Mutating a minibinder against an Olsenella DUF4406 protein

The target is a DUF4406 domain-containing protein from Olsenella, possibly just one domain of it: MSDLEGKFVFLSGPVTGLAREDACQRFLDAEMTCISLGAKYAFNPMRDVDAHLTHEEAMRVCLEELTATWLDGSTEYGLLVSLPGWEDSDGARLERAVAEAIGIPCAELGELSELGGE

The starting design is a 77-residue minibinder: RSEREIRDAIIDDLAAAAAEAVAERIDPDDEERTDEEARRVLEKNGLSGEPEGEQAARAKKRFRSLFLRAEALARLQ

The predicted pose of the binder on its target:
């Protein structure tokens, strides 16, 4: 079952402690996986959040995006996808908690890759 | 069209505009050009009268995002 078809997907995962090039590649790979499974749009914080922001400023940008609503009042993002290692990332854990609180389904990237094995 | 279909059409049109912009080698940090592209897409989809600018700001950010993604993928060839 493609739970991604037509959805806006929010990519969430560790950045701190990774070389920037490595984090960028991980998020780009995750983004391409989601698009290949039918996602309409994917938020990639390594591309979409200014690298010069402080941690707190970056968190504000990410939370504003995650909680965005469309013109009909519905939440724009229909799925939060957690990249490996999210459990040890304070920011990724917070984003997942917020998604759960406002009714955005959450999945781990590995779960989607298993579905895409066909 | 439903509100969701309009949202999705905007994304499709922004992606197409971004692909053209990459081919033309425009600068994704050119605020006037990206602003113009975002407004054009919104107008095409019936949102030209957005007075607050929130949808225009989102469209601009998403245009830039799709542009940079297309550039990054092209460089990996």
């Amino acid at each position: 079952m493609s739970d991604l078809e037509g959805k806006f997907v929010f990519l969430s995962g560790p950045v701190t402690g990774l070389a920037r090039e490595d984090a960028c590649q991980r998020f780009l790979d995750a983004e391409m996986t989601c698009i290949s499974l039918g996602a309409k749009y994917a938020f990639n914080p390594m591309r979409d959040v200014d690298a010069h922001l402080t941690h707190e400023e970056a968190m504000r940008v990410c939370l504003e995006e995650l909680t965005a609503t469309w013109l009909d009042g519905s939440t724009e993002y229909g799925l939060l996808v957690s990249l490996p290692g999210w459990e040890d990332s304070d920011g990724a854990r917070l984003e997942r908690a917020v998604a759960e609180a406002i009714g955005i389904p959450c999945a781990e990237l590995g779960e989607l890759s298993e579905l895409g094995g066909e | 069209r439903s509100e969701r279909e309009i949202r999705d059409a905007i994304i499709d049109d922004l992606a197409a505009a971004a692909a053209e912009a990459v081919a033309e080698r425009i600068d994704p940090d050119d605020e006037e050009r990206t602003d113009e592209e975002a407004r054009r897409v919104l107008e095409k989809n019936g949102l030209s009268g957005e007075p607050e600018g929130e949808q225009a700001a989102r469209a601009k950010k998403r245009f830039r995002s799709l542009f940079l993604r297309a550039e990054a993928l092209a460089r990996l060839q």

All structures and outcomes here are computed, and none has been checked by experiment.

The binder sits on the target through its first and third helices. Helix 1 lies across target F8, K40, Y41 and W70, while helix 3 runs from the loop around target W70, past target R47, to the helix bearing target E31 and M32. Each variant is compared with the parent, the best design so far, and a mutation is carried forward only where stated.

What does R7Y do in helix 1, where the arginine rests against target F8, W70 and E76 and hydrogen-bonds to that glutamate's backbone?

Result: The variant ranks far lower. Tyrosine touches only target W70, which binder I10 no longer reaches. A rigid ring probably cannot reproduce arginine's reach to the backbone.

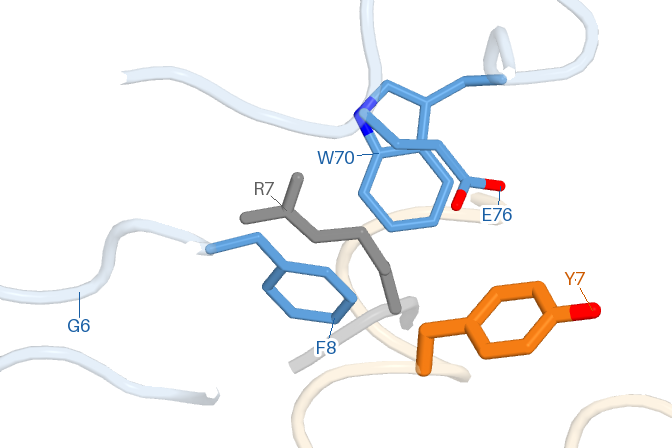
R7Y with target G6, F8, W70 and E76, showing the old side chain in gray, the new in orange and target residues in blue. Dashes in these pictures mark polar contacts in a single prediction; the text counts only contacts that most of the models share.

What about E50Q, at a loop glutamate that only grazes target L71?

Result: It is predicted to be neutral. Glutamine makes no lasting contact, suggesting that charge matters little at this fringe position.

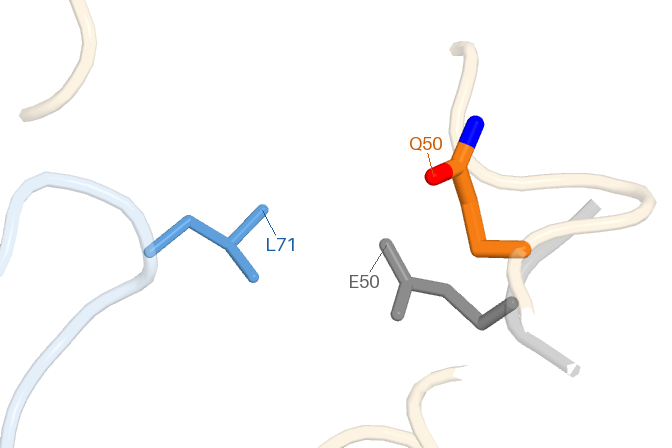
E50Q beside target L71.

How does S65Y fare in helix 3, where serine hydrogen-bonds to target R47 and D48?

Result: It is predicted to destabilize the complex greatly. Tyrosine leans on target D48 without those bonds, and binder R58, R69 and L73 also lose contacts. The ring is probably too bulky for this polar spot.

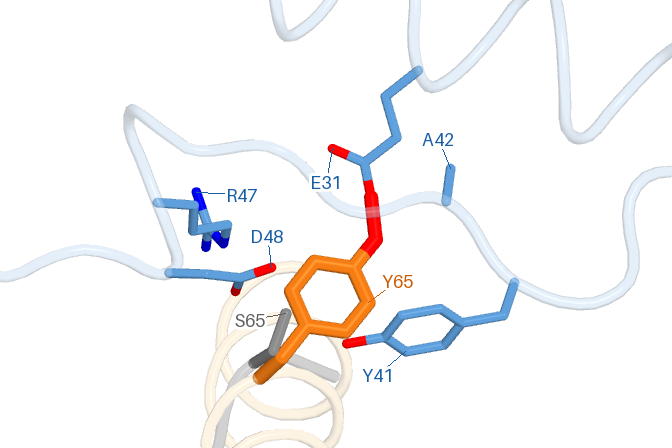
S65Y among target E31, Y41, A42, R47 and D48.

What follows from R7N, which puts a short amide in place of the arginine spanning target F8, W70 and E76?

Result: The variant underperforms in silico. Asparagine keeps only target W70. Although it can donate hydrogen bonds, it seems too short to reach the backbone of target E76.

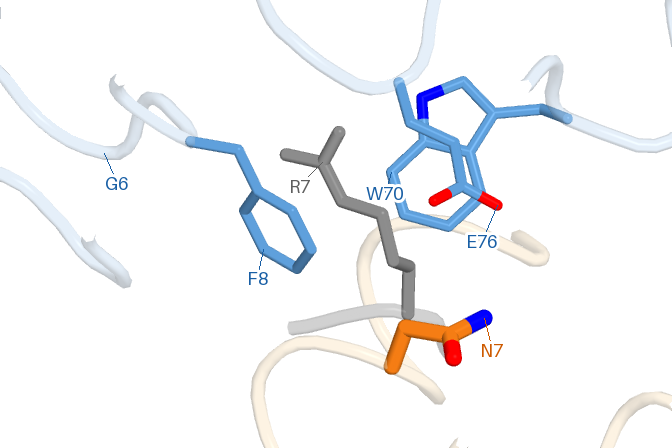
R7N with target G6, F8, W70 and E76.

Does E3H matter in helix 1, where glutamate touches target D72 and makes a backbone hydrogen bond with target W70?

Result: The ranking hardly moves. Histidine preserves both contacts, so neither appears to need the negative charge.

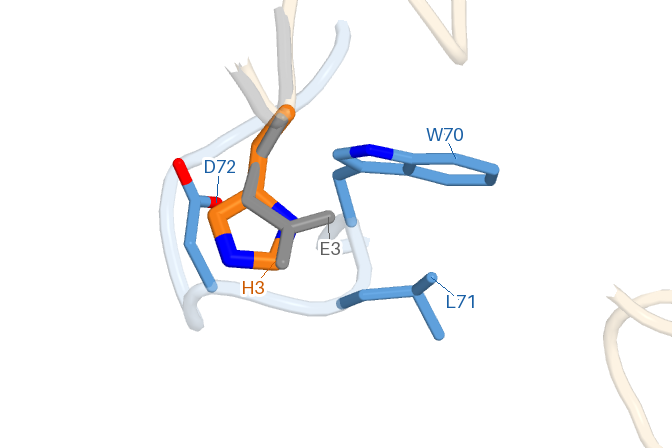
E3H near target W70, L71 and D72.

What happens with R69F in helix 3, where arginine forms a salt bridge with target E31 and lies against target M32 and R47?

Result: The variant ranks higher and becomes the parent. Phenylalanine nestles among target L28, E31, M32 and I35, while binder A72 and L76 pick up target L28 and M32, respectively. Covering this largely hydrophobic helix face apparently outweighs the lost salt bridge.

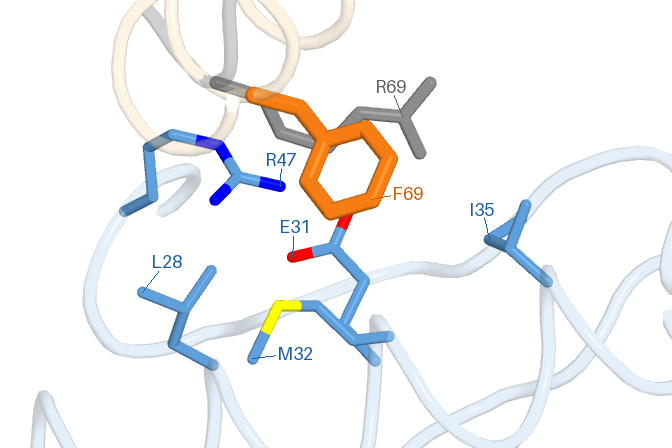
R69F among target L28, E31, M32, I35 and R47.

What is the effect of D8I, at a helix 1 aspartate resting against target K40?

Result: No real change is predicted. Isoleucine touches the same lysine, and a few contacts rearrange elsewhere. An acid seems dispensable here.

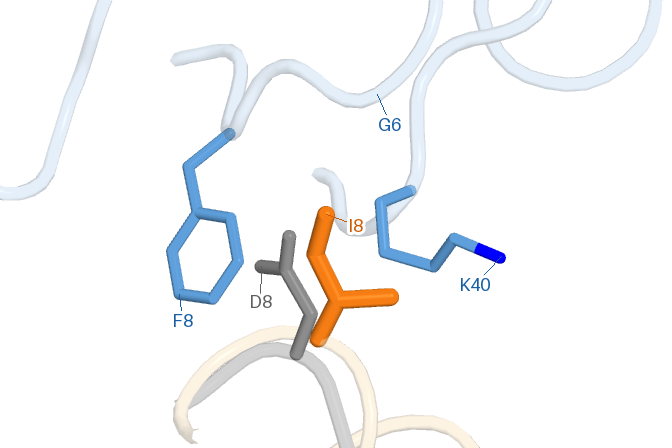
D8I with target G6, F8 and K40.

And I11D, which replaces the helix 1 isoleucine tucked against target F8, K40 and Y41?

Result: It is expected to hurt badly, and the binder can no longer be placed reliably. New contacts are therefore uncertain, but burying a charge against two aromatic rings is probably costly.

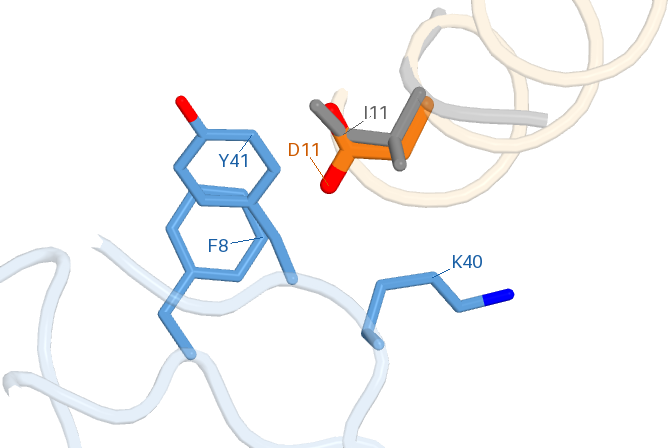
I11D laid onto the parent's pose, with target F8, K40 and Y41.

What comes of E3A, trimming the glutamate that touches target L71 and D72 and shares a backbone hydrogen bond with target W70?

Result: It outperforms the parent in silico and is carried forward with R69F. Alanine keeps the backbone bond and the contact with target D72, and binder R7 gains a hydrogen bond to the backbone of target G6. Removing an acid near target D72 may contribute, but histidine did that without benefit, so small size may also count.

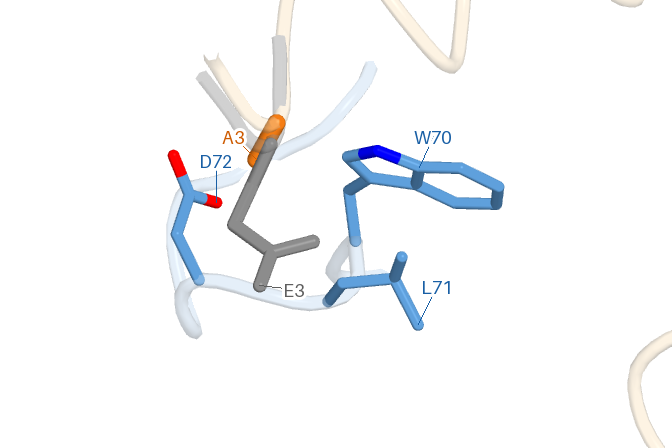
E3A near target W70, L71 and D72.

How does the design respond to D12P, at the helix 1 aspartate that forms a salt bridge with target K40?

Result: The mutation is predicted to be strongly deleterious. Proline scarcely reaches the lysine, and binder R7 and D8 each lose a contact. Proline also tends to distort helices, so the missing charge may be only part of the cause.

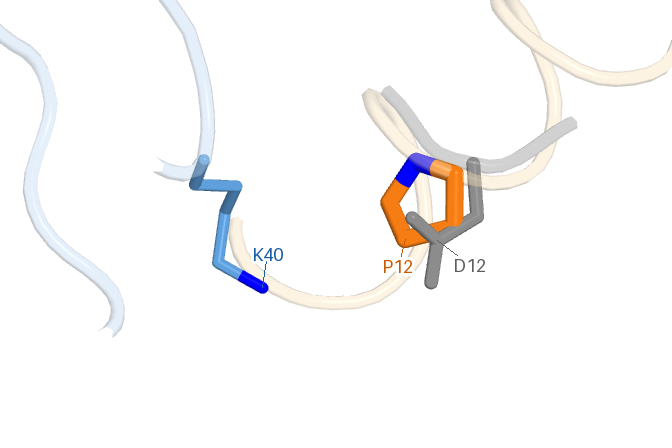
D12P beside target K40.

What does L76R change at the end of helix 3, where leucine touches target M32?

Result: The variant ranks level with the parent. Arginine lies against target L28 and M32, hydrogen-bonds to target Q25 and forms a salt bridge with target D29. These polar contacts may only repay the cost of shedding water and ordering a flexible side chain.

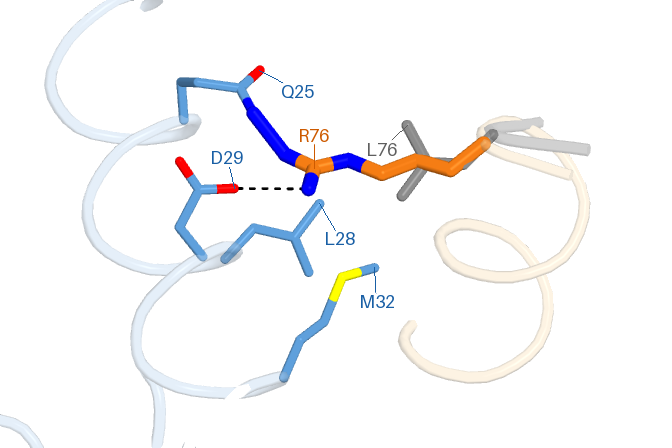
L76R with target Q25, L28, D29 and M32.

What if F69R restores the original residue where phenylalanine covers target L28, E31, M32 and I35?

Result: The reversal is expected to hurt. The salt bridge with target E31 returns, but target L28 and I35 drop out of reach and binder A72 and L76 lose their packing. This supports the inference that the patch prefers hydrophobic cover.

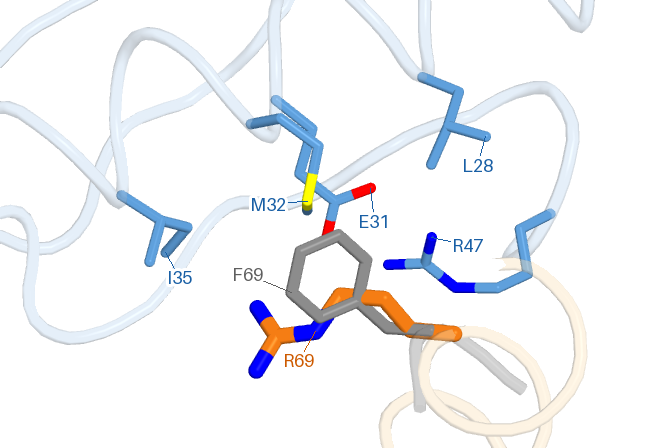
F69R among target L28, E31, M32, I35 and R47.

How does R7L compare, now that the arginine bonds to the backbones of target G6 and E76 while touching target F8 and W70?

Result: It ranks far lower, with no dependable placement on the target. Leucine's side chain cannot donate hydrogen bonds, and nonpolar bulk alone appears insufficient here.

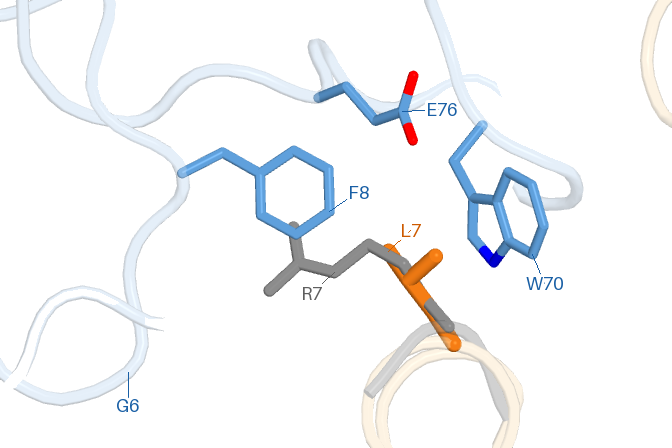
R7L laid onto the parent's pose, with target G6, F8, W70 and E76.

What about A3T, at the alanine that touches target D72 and makes a backbone hydrogen bond with target W70?

Result: It is predicted to destabilize the complex. Threonine adds packing and another hydrogen bond to target W70, yet binder I10 and R58 lose touch with that tryptophan. The branched side chain may gain its contacts at their expense.

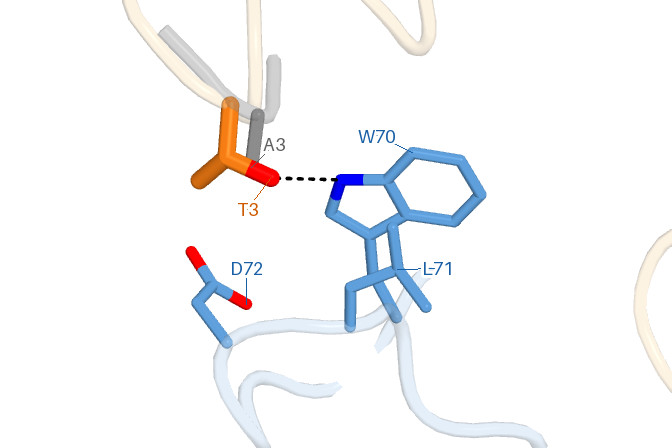
A3T near target W70, L71 and D72.

What happens when F69H puts a different ring where phenylalanine meets target L28, E31, M32 and I35?

Result: The variant underperforms severely in silico, and its position on the target is uncertain. Histidine is smaller and more polar, so being aromatic is probably not enough for this patch.

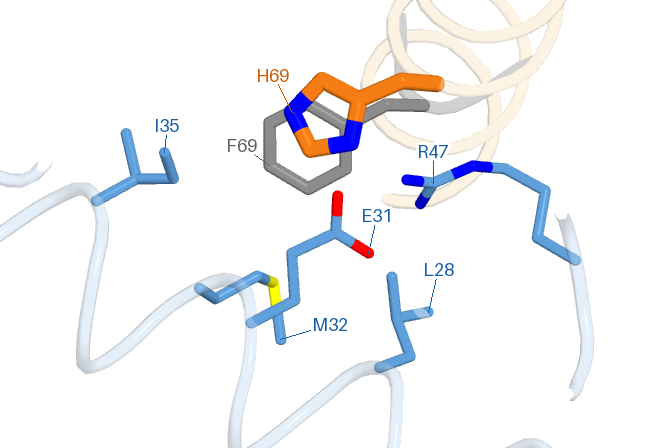
F69H laid onto the parent's pose, with target L28, E31, M32, I35 and R47.

And F69A, which leaves a methyl group in place of the ring against those same four target residues?

Result: This is predicted to be highly deleterious. Alanine merely brushes target E31 and R47. It likely leaves the patch bare, whereas even arginine's long stem offers some cover.

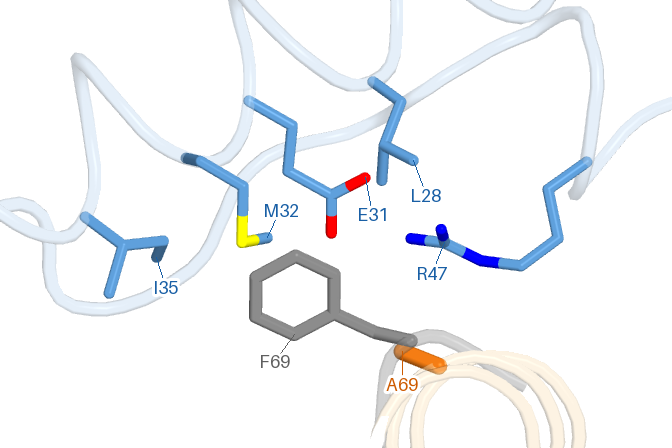
F69A among target L28, E31, M32, I35 and R47.

Does I10V make a difference, taking one carbon from the helix 1 isoleucine that rests on target W70?

Result: The variant ranks far below the parent. Valine still touches the tryptophan, and the contacts do not explain so large a drop.

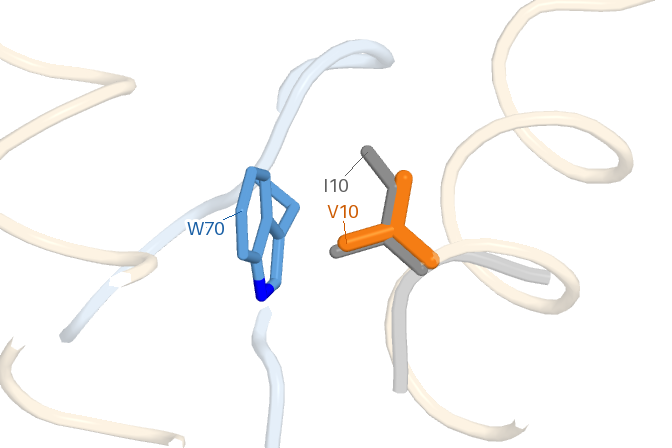
I10V beside target W70, with the parent laid onto the variant's pose.

How does R7Y behave in the current parent, whose arginine links the backbones of target G6 and E76 and lies against target F8 and W70?

Result: Again it is expected to hurt greatly. Tyrosine touches target W70 and L71 but makes neither backbone bond, and binder I11 and L47 each lose a contact. Arginine's long reach and multiple donors still seem necessary.

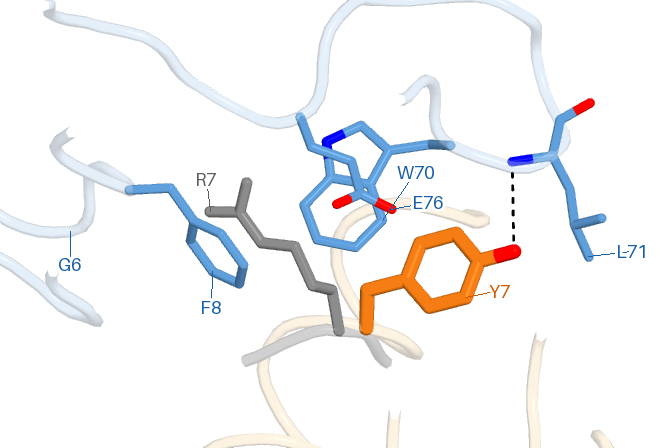
R7Y with target G6, F8, W70, L71 and E76.

What does K61H do in helix 3, where lysine forms a salt bridge with target E65?

Result: It is predicted to destabilize the complex sharply. Histidine makes a hydrogen bond to that glutamate instead, and the binder shifts, so that its F69 gains contacts while its A3 and R7 lose some. A long, charged side chain may help hold the binder in register.

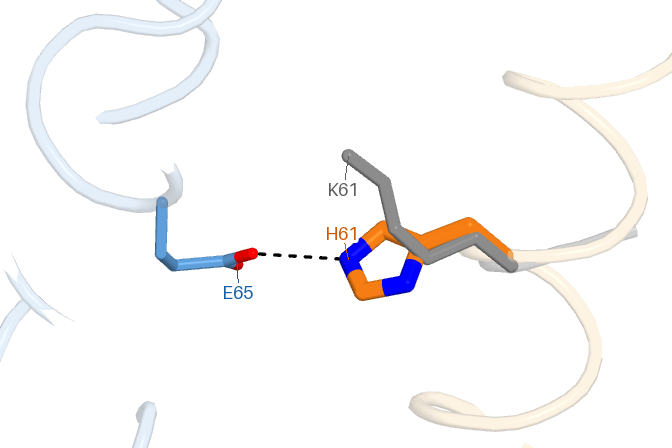
K61H beside target E65, with the parent laid onto the variant's pose.

The best design overall is E3A/R69F, which ranks far higher than the start and has a confidently predicted interface: RSAREIRDAIIDDLAAAAAEAVAERIDPDDEERTDEEARRVLEKNGLSGEPEGEQAARAKKRFRSLFLFAEALARLQ

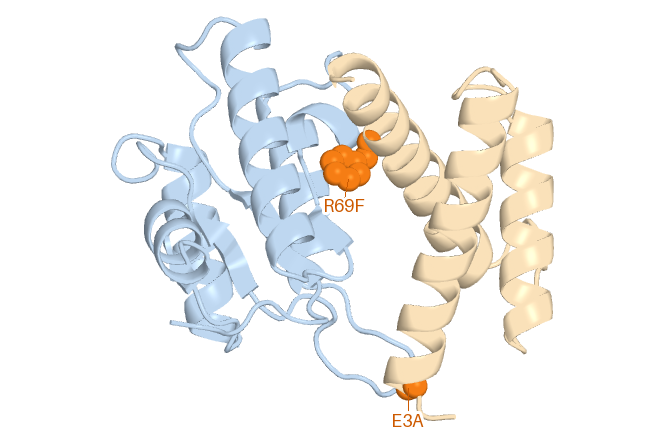
The final complex, with the target in pale blue, the binder in pale orange and binder side chains A3 and F69 as orange spheres.

What does this target want from a binder? The predictions favor hydrophobic cover in two regions. On helix 3, binder position 69 prefers a large nonpolar side chain, phenylalanine among those tried, against target L28, M32 and I35. On helix 1, isoleucine suits position 10 against target W70 and position 11 against target F8 and Y41.

Around these, they favor polar side chains of particular lengths: binder R7 reaching the backbones of target G6 and E76, binder K61 pairing with target E65, and the small binder S65 bonding to target Y41, R47 and D48. Binder D12 pairs with target K40, though only proline was tried in its place. Alanine does best at binder position 3, while positions 8, 50 and 76 each tolerate the one substitution tried.

The predictions argue against replacing binder R7, shortening its I10 or K61, putting an acid at 11 or proline at 12, crowding 65, or making 69 small or polar. Extra contacts alone, as with A3T and L76R, do not ensure better predicted binding.